An arginine stood out on this target, an HPt domain-containing protein from Alphaproteobacteria. It projected from a helical face where charged side chains surrounded a patch of leucine, isoleucine, valine and alanine. The binder was a helical miniprotein of 69 residues. All structures and binding outcomes described here were predicted by computer, and none was measured.

Target sequence: MISWRCREDSMMLELQDLVQRLEATGRQILETPTQLDLHRDLLQLIHQISVLARAPDLPLFLRSGAKDIETSAVRVARTLEAPASPDLAEIVREMQASLEALRSAIERGRA

Starting binder: SDEERADLLIFYMEIIFAIMENRGEDPDEEVRRGRERARRLDPPSRRRVERRIDELEREFERSQRRRRR

The predicted pose of the binder on its target:
């Protein structure tokens, strides 16, 4: 069906955009963990990825990756309330690893 | 500011309740943590956050009753 394929392609592009934005936000958080604008940006991205994690039109392996990102990004957000925490860098790196895995899955799915 | 922190905490709680509902998980620990965090805010901000958490709890309970029948 042409319409479902167009919708899936649109969600794939949105997922790629969210992955790129989450990667950038993660790097910025490591540089300036006390900045409330970055915290707000992260929460907005978590909201958007959570929608895709439930989208029935998104292939299961991508929804699974989106759920992994949802979990790790929530952990970063929880940690930002104590940005001097020594665990923040480790938690952000875990999110970044999940983002890399999802980016690779997206690229394989488009091949 | 405490107003901005309250806005962020409210947004976080809204996201958490949606995630817990989607996963079929109990939000009680996150609610406890959220209320504890709200206590560190000035009184107007604290009240605003607590009111929103109360609303989210009621919405979550209503949703769960419909699923249980």
């Amino acid at each position: 069906m042409i319409s479902w394929r167009c919708r899936e392609d649109s969600m794939m592009l949105e997922l790629q955009d969210l992955v790129q934005r989450l990667e950038a936000t993660g790097r910025q958080i490591l540089e300036t963990p006390t900045q409330l604008d970055l915290h707000r940006d992260l929460l907005q991205l978590i909201h958007q990825i959570s929608v895709l994690a439930r989208a029935p039109d998104l292939p299961l392996f991508l929804r699974s990756g989106a759920k992994d990102i949802e979990t790790s990004a929530v952990r970063v957000a929880r940690t930002l309330e104590a940005p001097a925490s020594p665990d923040l860098a480790e938690i952000v790196r875990e999110m970044q690893a999940s983002l890399e895995a999802l980016r690779s899955a997206i690229e394989r799915g488009r091949a | 500011s405490d107003e901005e922190r309250a806005d962020l905490l409210i947004f976080y709680m809204e996201i958490i309740f949606a995630i817990m509902e989607n996963r079929g998980e109990d939000p009680d620990e996150e609610v406890r943590r959220g209320r504890e965090r709200a206590r560190r805010l000035d009184p107007p901000s604290r009240r605003r956050v607590e009111r929103r958490i109360d609303e989210l709890e009621r919405e979550f309970e209503r949703s769960q009753r419909r699923r249980r029948r």

That arginine was the target's R78, and the binder's Y12, E30 and R33 gathered around it. The binder's first helix lay along the site, from the target's L36 past L43 and H47 to R54 and E70, while its second helix faced the target's R78 and E81. Each mutant was made from, and compared with, the best design up to that point, called the working design.

## Mutant 1: R37→V

R37, in the binder's second helix, lay against the target's E81 and formed a salt bridge with it. R37→V appeared severely detrimental to predicted binding and was dropped. The mutant could not be placed reliably on the target. Valine is short and uncharged, so it probably could neither reach the glutamate nor complement it.

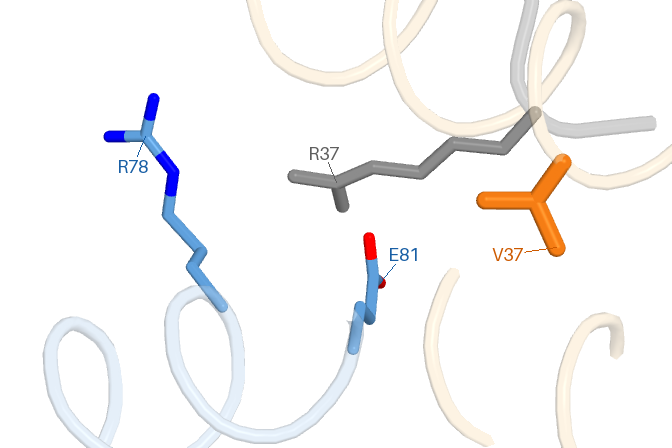
R37→V near the target's R78 and E81, with the old side chain gray, the new one orange and target residues blue. Throughout, dashed lines are the polar contacts of just the one model drawn; only those that persist from model to model count as bonds in the text.

## Mutant 2: L8→V

L8, in the first helix, rested against the target's L36, H39 and R40. The computed consequence of L8→V for complex formation was a gain, and this became the working design. Valine kept only the L36 contact. Elsewhere, the binder's R37 gained a hydrogen bond to the backbone of the target's E81, while I15 lost touch with the target's L43. A smaller side chain may have let the binder settle differently, though the contacts alone did not explain the gain.

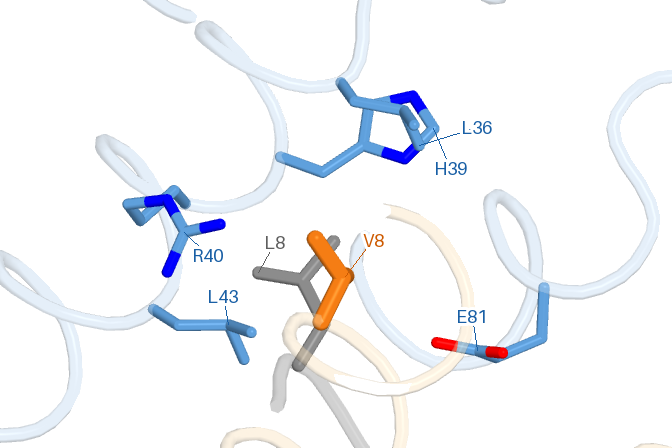
L8→V with the target's L36, H39, R40, L43 and E81.

## Mutant 3: A18→D

A18, farther along the first helix, had no steady contact with the target. Following A18→D, the binder was predicted to bind more tightly, and the substitution was carried forward. The aspartate formed a salt bridge with the target's R54, so the gain plausibly came from giving that positive charge a partner.

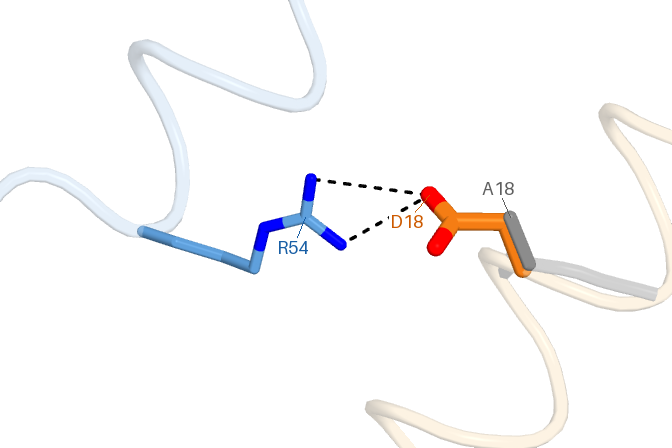
A18→D beside the target's R54.

## Mutant 4: R33→H

R33, in the second helix, leaned on the target's R78, bringing like charges together. R33→H appeared inconsequential for modelled binding, and the working design stood. Histidine touched the target's R78 and E81 and hydrogen-bonded to the latter. Replacing an apparent repulsion with a hydrogen bond looks attractive, but these interactions evidently counted for little.

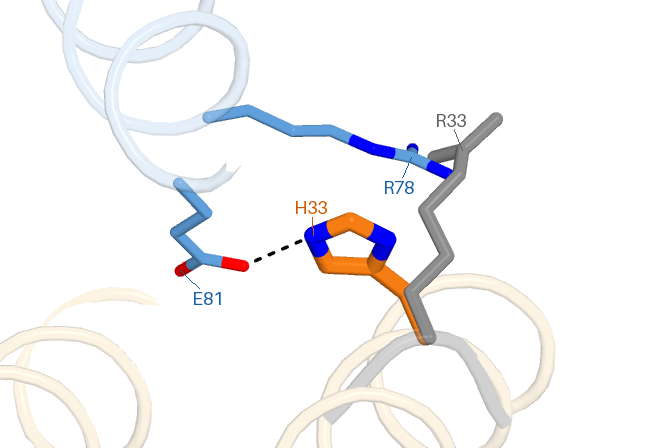
R33→H with the target's R78 and E81.

## Mutant 5: E30→W

E30, also in the second helix, made a salt bridge with the target's R78. For predicted complex formation, E30→W meant a large loss, and it was set aside. No dependable binding arrangement emerged. Tryptophan can stack against arginine, but here its bulk and lack of charge apparently made it a poor replacement for a carboxylate.

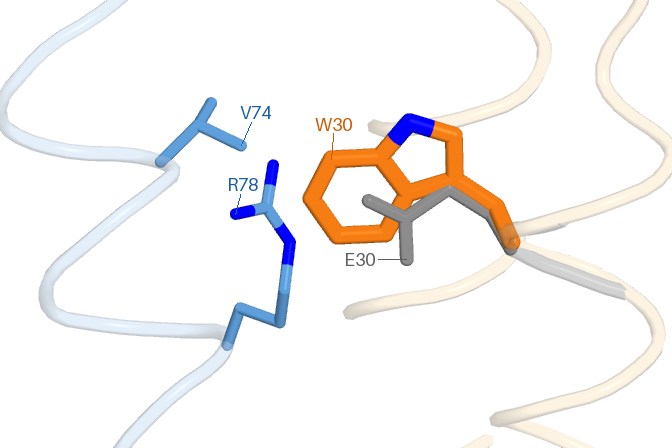
E30→W, laid onto the earlier design's pose, with the target's V74 and R78.

## Mutant 6: R23→A

R23, at the end of the first helix, made a salt bridge with the target's E70 and hydrogen bonds to T71 and the backbone of K67. It also lay against K67, despite their shared charge. After R23→A, the binder was expected to bind less tightly, so arginine stayed. Alanine merely grazed K67, and the loss probably came from leaving E70 and T71 out of reach.

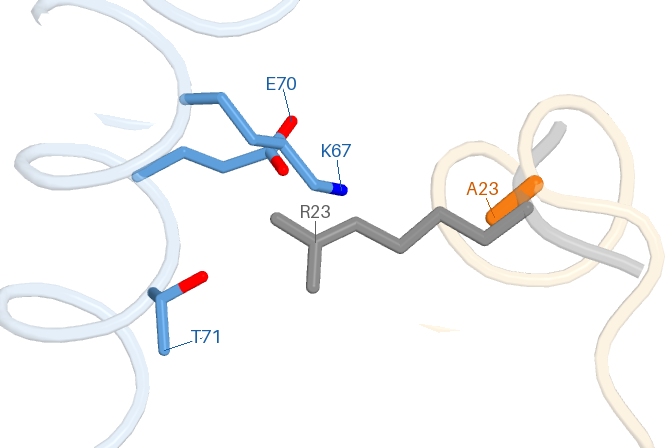
R23→A with the target's K67, E70 and T71.

## Mutant 7: R33→Q

This substitution put a neutral amide in place of the binder arginine that lay against the target's R78. R33→Q appeared to make no difference to predicted binding and was not adopted. Glutamine made no lasting target contact. Either the arginine contributed little, or its packing and its repulsion roughly cancelled.

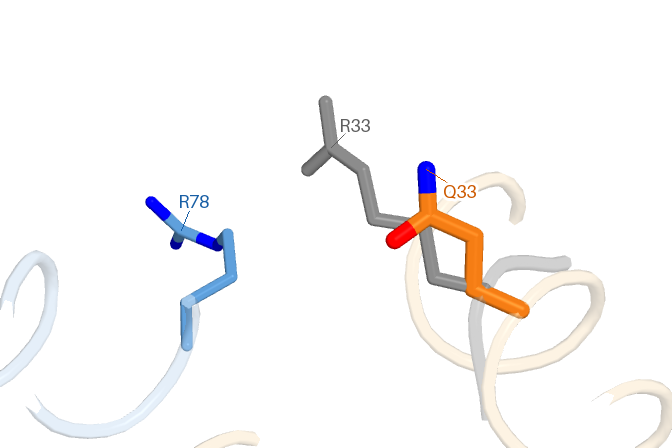
R33→Q beside the target's R78.

## Mutant 8: R37→W

In the working design, the binder's R37 touched the target's E81 and A82 and hydrogen-bonded to the E81 backbone. The modelled consequence of R37→W was a heavy loss, and it was discarded. The binder's position on the target became uncertain. Since a large ring fared as poorly as valine, the position probably needed arginine's flexible reach and charged, hydrogen-bonding tip.

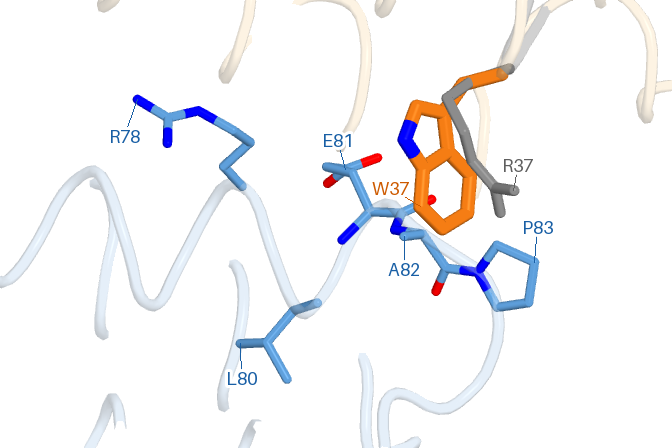
R37→W, laid onto the earlier design's pose, with the target's R78, L80, E81, A82 and P83.

## Mutant 9: L9→N and R23→L

Both positions lay in the binder's first helix. L9 only brushed the target's E81, while R23 engaged K67, E70 and T71. With L9→N and R23→L together, the binder was predicted to bind far less tightly, and neither was kept. No trustworthy complex was obtained. Leucine could not reproduce the arginine's polar bonds, and asparagine tends to destabilize helices, but their effects could not be separated.

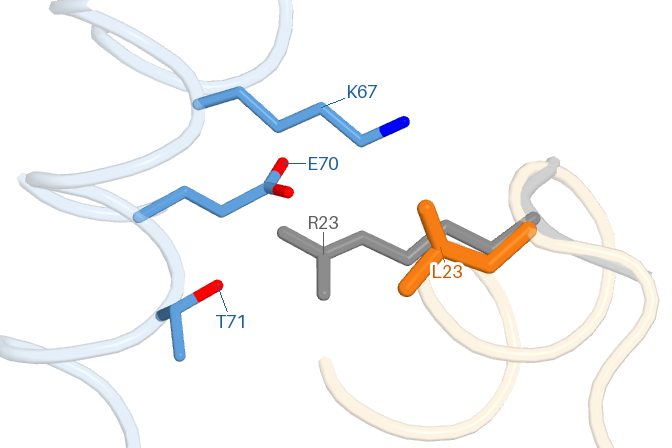
R23→L, laid onto the earlier design's pose, with the target's K67, E70 and T71.

## Mutant 10: F11→Y

F11, midway along the first helix, sat against the target's L43 and Q44. F11→Y appeared neutral for computed binding, so phenylalanine remained. Tyrosine touched the same residues, suggesting that the ring did the work and the added hydroxyl was simply tolerated.

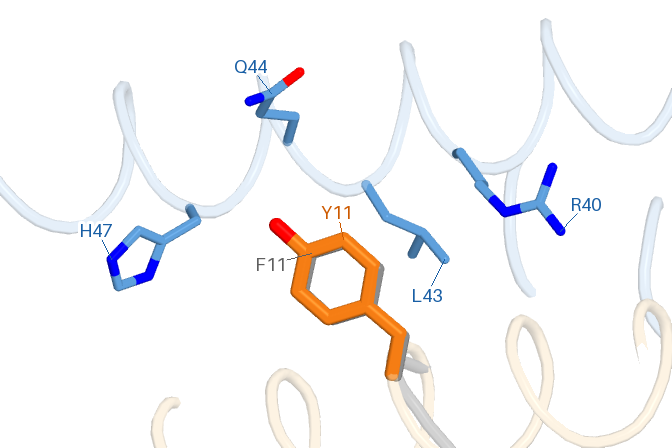
F11→Y with the target's R40, L43, Q44 and H47.

## Mutant 11: E30→F

Here phenylalanine replaced the binder glutamate that paired with the target's R78. The predicted result of E30→F for complex formation was a large loss, and glutamate was retained. As with tryptophan, the binder found no convincing placement. Both rings removed a charge and added bulk, and either change could have been responsible.

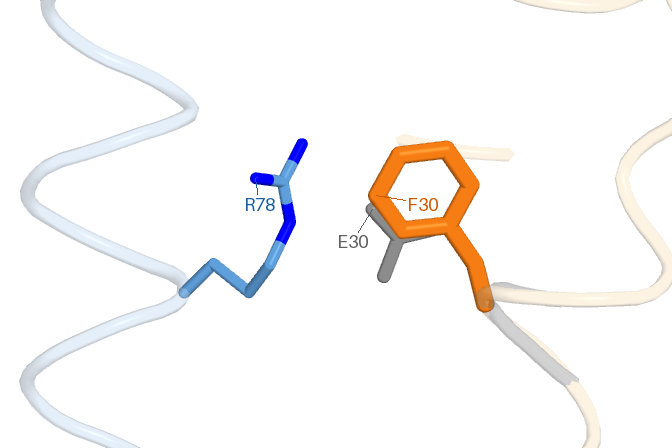
E30→F, laid onto the earlier design's pose, beside the target's R78.

## Mutant 12: I19→N

I19, late in the first helix, lay against the target's E70. Following I19→N, the binder was expected to bind much less tightly, and the mutant was abandoned. Its complex could not be modelled with confidence. Although E70 is charged, the target's I46 and V74 lay nearby, so a polar amide probably sat badly in this partly nonpolar spot.

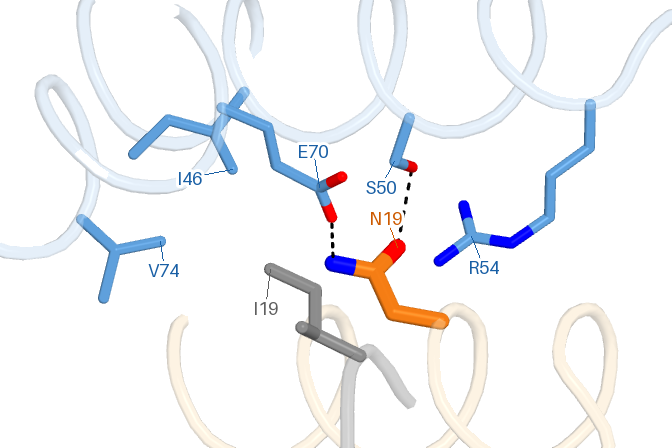
I19→N with the target's I46, S50, R54, E70 and V74.

## Mutant 13: R33→M

Methionine offered a long but uncharged replacement for the binder's R33, next to the target's R78. R33→M appeared inconsequential for predicted binding and was not carried forward. Methionine only skimmed the target's R78 and E81, while the binder's E29 gained a salt bridge to R78 and E30 pressed against that arginine. With histidine, glutamine and methionine all tolerated, position 33 seemed undemanding.

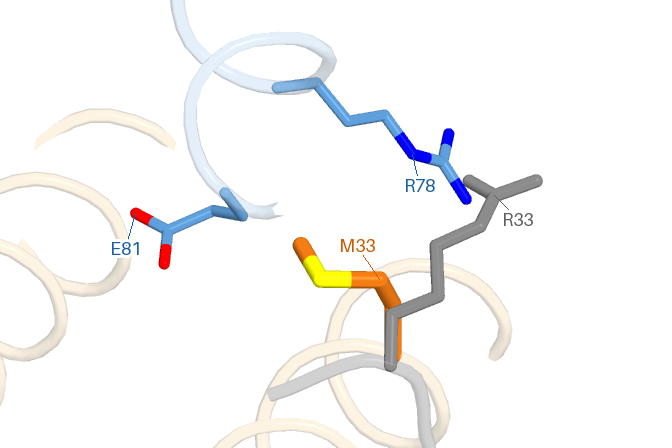
R33→M with the target's R78 and E81.

## Mutant 14: L9→F and I19→V

In the first helix, L9 lightly touched the target's E81 and I19 rested on E70. Together, L9→F and I19→V made no difference to modelled complex formation, and the working design stood. Phenylalanine met E81 more fully, valine kept the E70 contact, and the binder's I15 reached the target's I46. Valine probably preserved the nonpolar character that asparagine lacked, although the two substitutions might have offset each other.

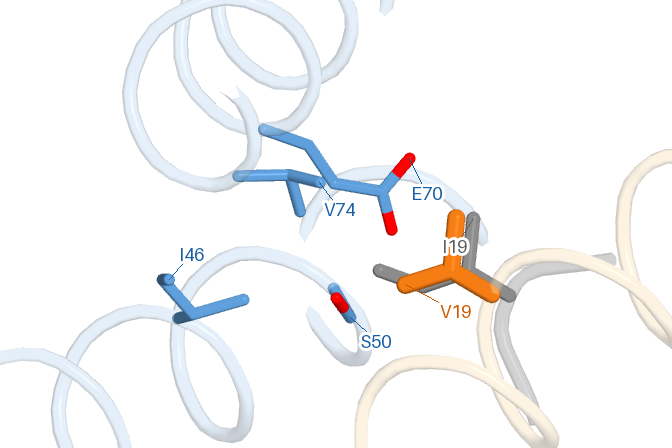
I19→V with the target's I46, S50, E70 and V74.

## Mutant 15: R23→W and G34→L

The binder's R23 still held the target's K67, E70 and T71, whereas G34, in the second helix, had no steady target contact. Following R23→W and G34→L, the binder was predicted to bind more tightly, and both entered the working design.

Tryptophan spread over the target's E70, T71 and V74. The binder's I15, I16 and I19 gained contacts with the target's I46, R78 and V74, respectively, while D18 lost its bridge to R54 and R33 no longer leaned on R78. Broad nonpolar packing may thus have outweighed the lost polar bonds. L34 stayed clear of the target, but leucine favors helices more than glycine does and may have steadied the binder. Neither substitution could be credited alone.

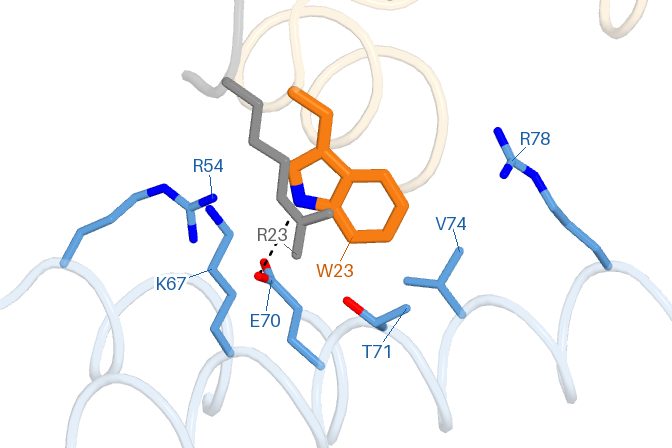
R23→W with the target's R54, K67, E70, T71, V74 and R78.

## Mutant 16: F17→L

F17, in the first helix, made no sustained contact with the target. F17→L appeared detrimental to predicted binding, so phenylalanine stayed. Leucine did not reach the target either, yet the binder's E4 lost its contacts with the target's L36 and R40, including a salt bridge, and moved away from D37. The binder's F11 and I16 newly touched the target's R40 and V74, respectively. The effect was probably indirect, perhaps through altered packing within the binder.

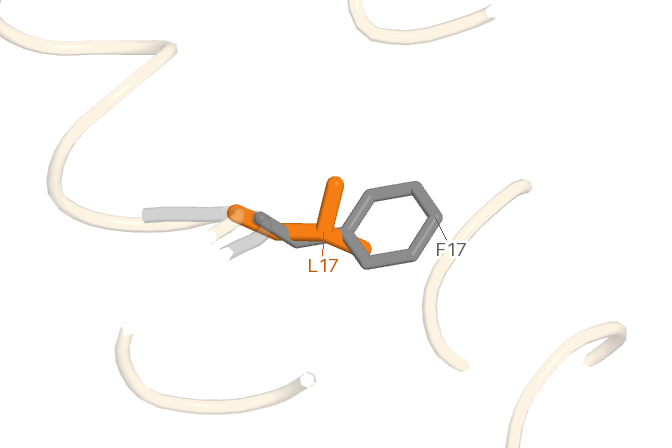
F17→L, with no target residue close enough to be drawn.

## Mutant 17: E30→D

This substitution shortened the binder's E30, still paired with the target's R78, by one carbon. E30→D had no appreciable consequence for computed complex formation and was not adopted. Aspartate kept the salt bridge, suggesting that charge mattered more than exact length. The binder's I16 contact with R78 disappeared, as did the bridges from its E25 and R37 to the target's R78 and E81, without evident cost.

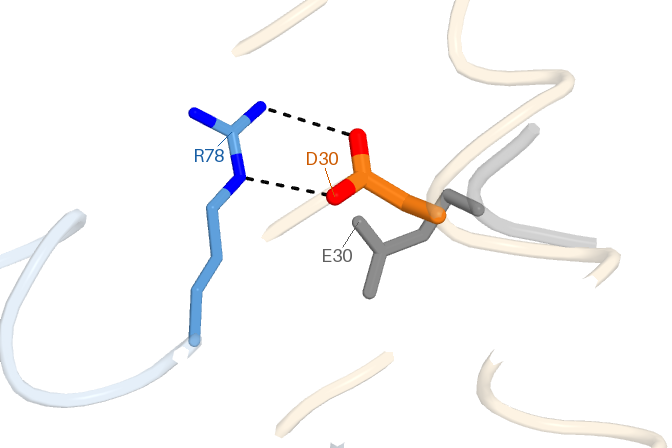
E30→D beside the target's R78.

## Mutant 18: E25→R

E25, in the loop between the binder's first two helices, also formed a salt bridge with the target's R78. After E25→R, the binder was predicted to bind far less tightly, and glutamate was kept. No reliable docked structure resulted. The previous mutant had lost this bridge harmlessly, so the likelier cause was the new positive charge near R78.

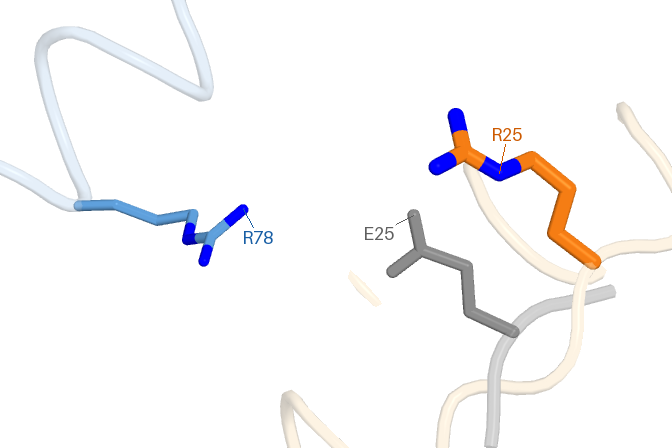
E25→R beside the target's R78.

## Mutant 19: R67→K

The binder's R67, near the end of its third helix, had no steady target contact. R67→K appeared inconsequential for modelled binding and was not kept. Lysine preserved the charge and likewise stayed away from the interface, which probably explained the indifference.

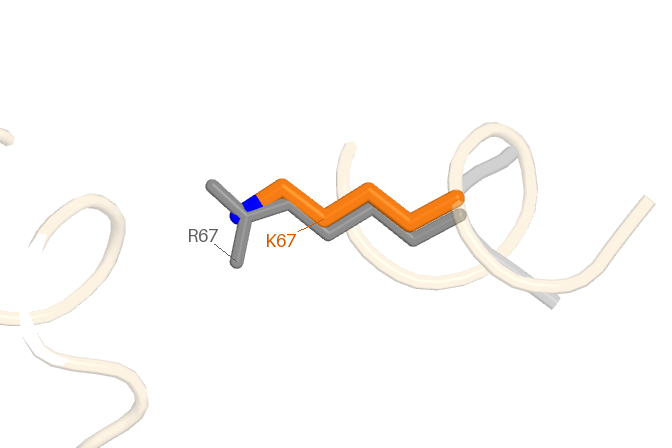
R67→K, with no target residue close enough to be drawn.

## What the target wanted

The best design was mutant 15, carrying L8→V, A18→D, R23→W and G34→L. It was predicted to bind far better than the starting binder, with a confidently modelled interface.

Final binder: SDEERADVLIFYMEIIFDIMENWGEDPDEEVRRLRERARRLDPPSRRRVERRIDELEREFERSQRRRRR

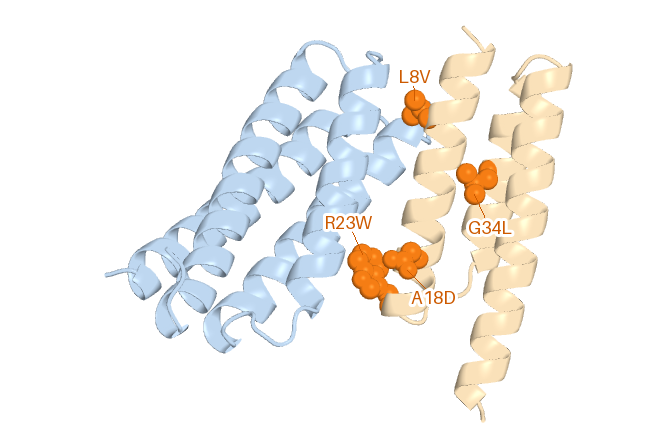
The whole final complex, with the target pale blue, the binder pale orange and the side chains that differ from the start as orange spheres.

The predictions favored a largely nonpolar face on the binder's first helix. Valine suited position 8, against the target's L36 and R40, and either phenylalanine or tyrosine suited position 11, against L43 and Q44. The binder's Y12 and I15, never varied, also covered the target's L43. Position 19 favored a branched nonpolar side chain near the target's E70 and V74. Position 23 did best with enough reach to engage the target's E70 and T71, as arginine or, alongside L34, tryptophan.

Around that face, the predictions favored complementary charges: acids at binder positions 25 and 30 for the target's R78, and arginine at 37 for E81. Aspartate at 18 helped when introduced, though its bridge to the target's R54 did not persist. Position 33 accepted every replacement tried.

In the binder, the predictions argued against aromatic rings at 30, a positive charge at 25, valine or tryptophan at 37, asparagine at 19 and alanine at 23. They also favored keeping F17, even though it made no steady contact with the target.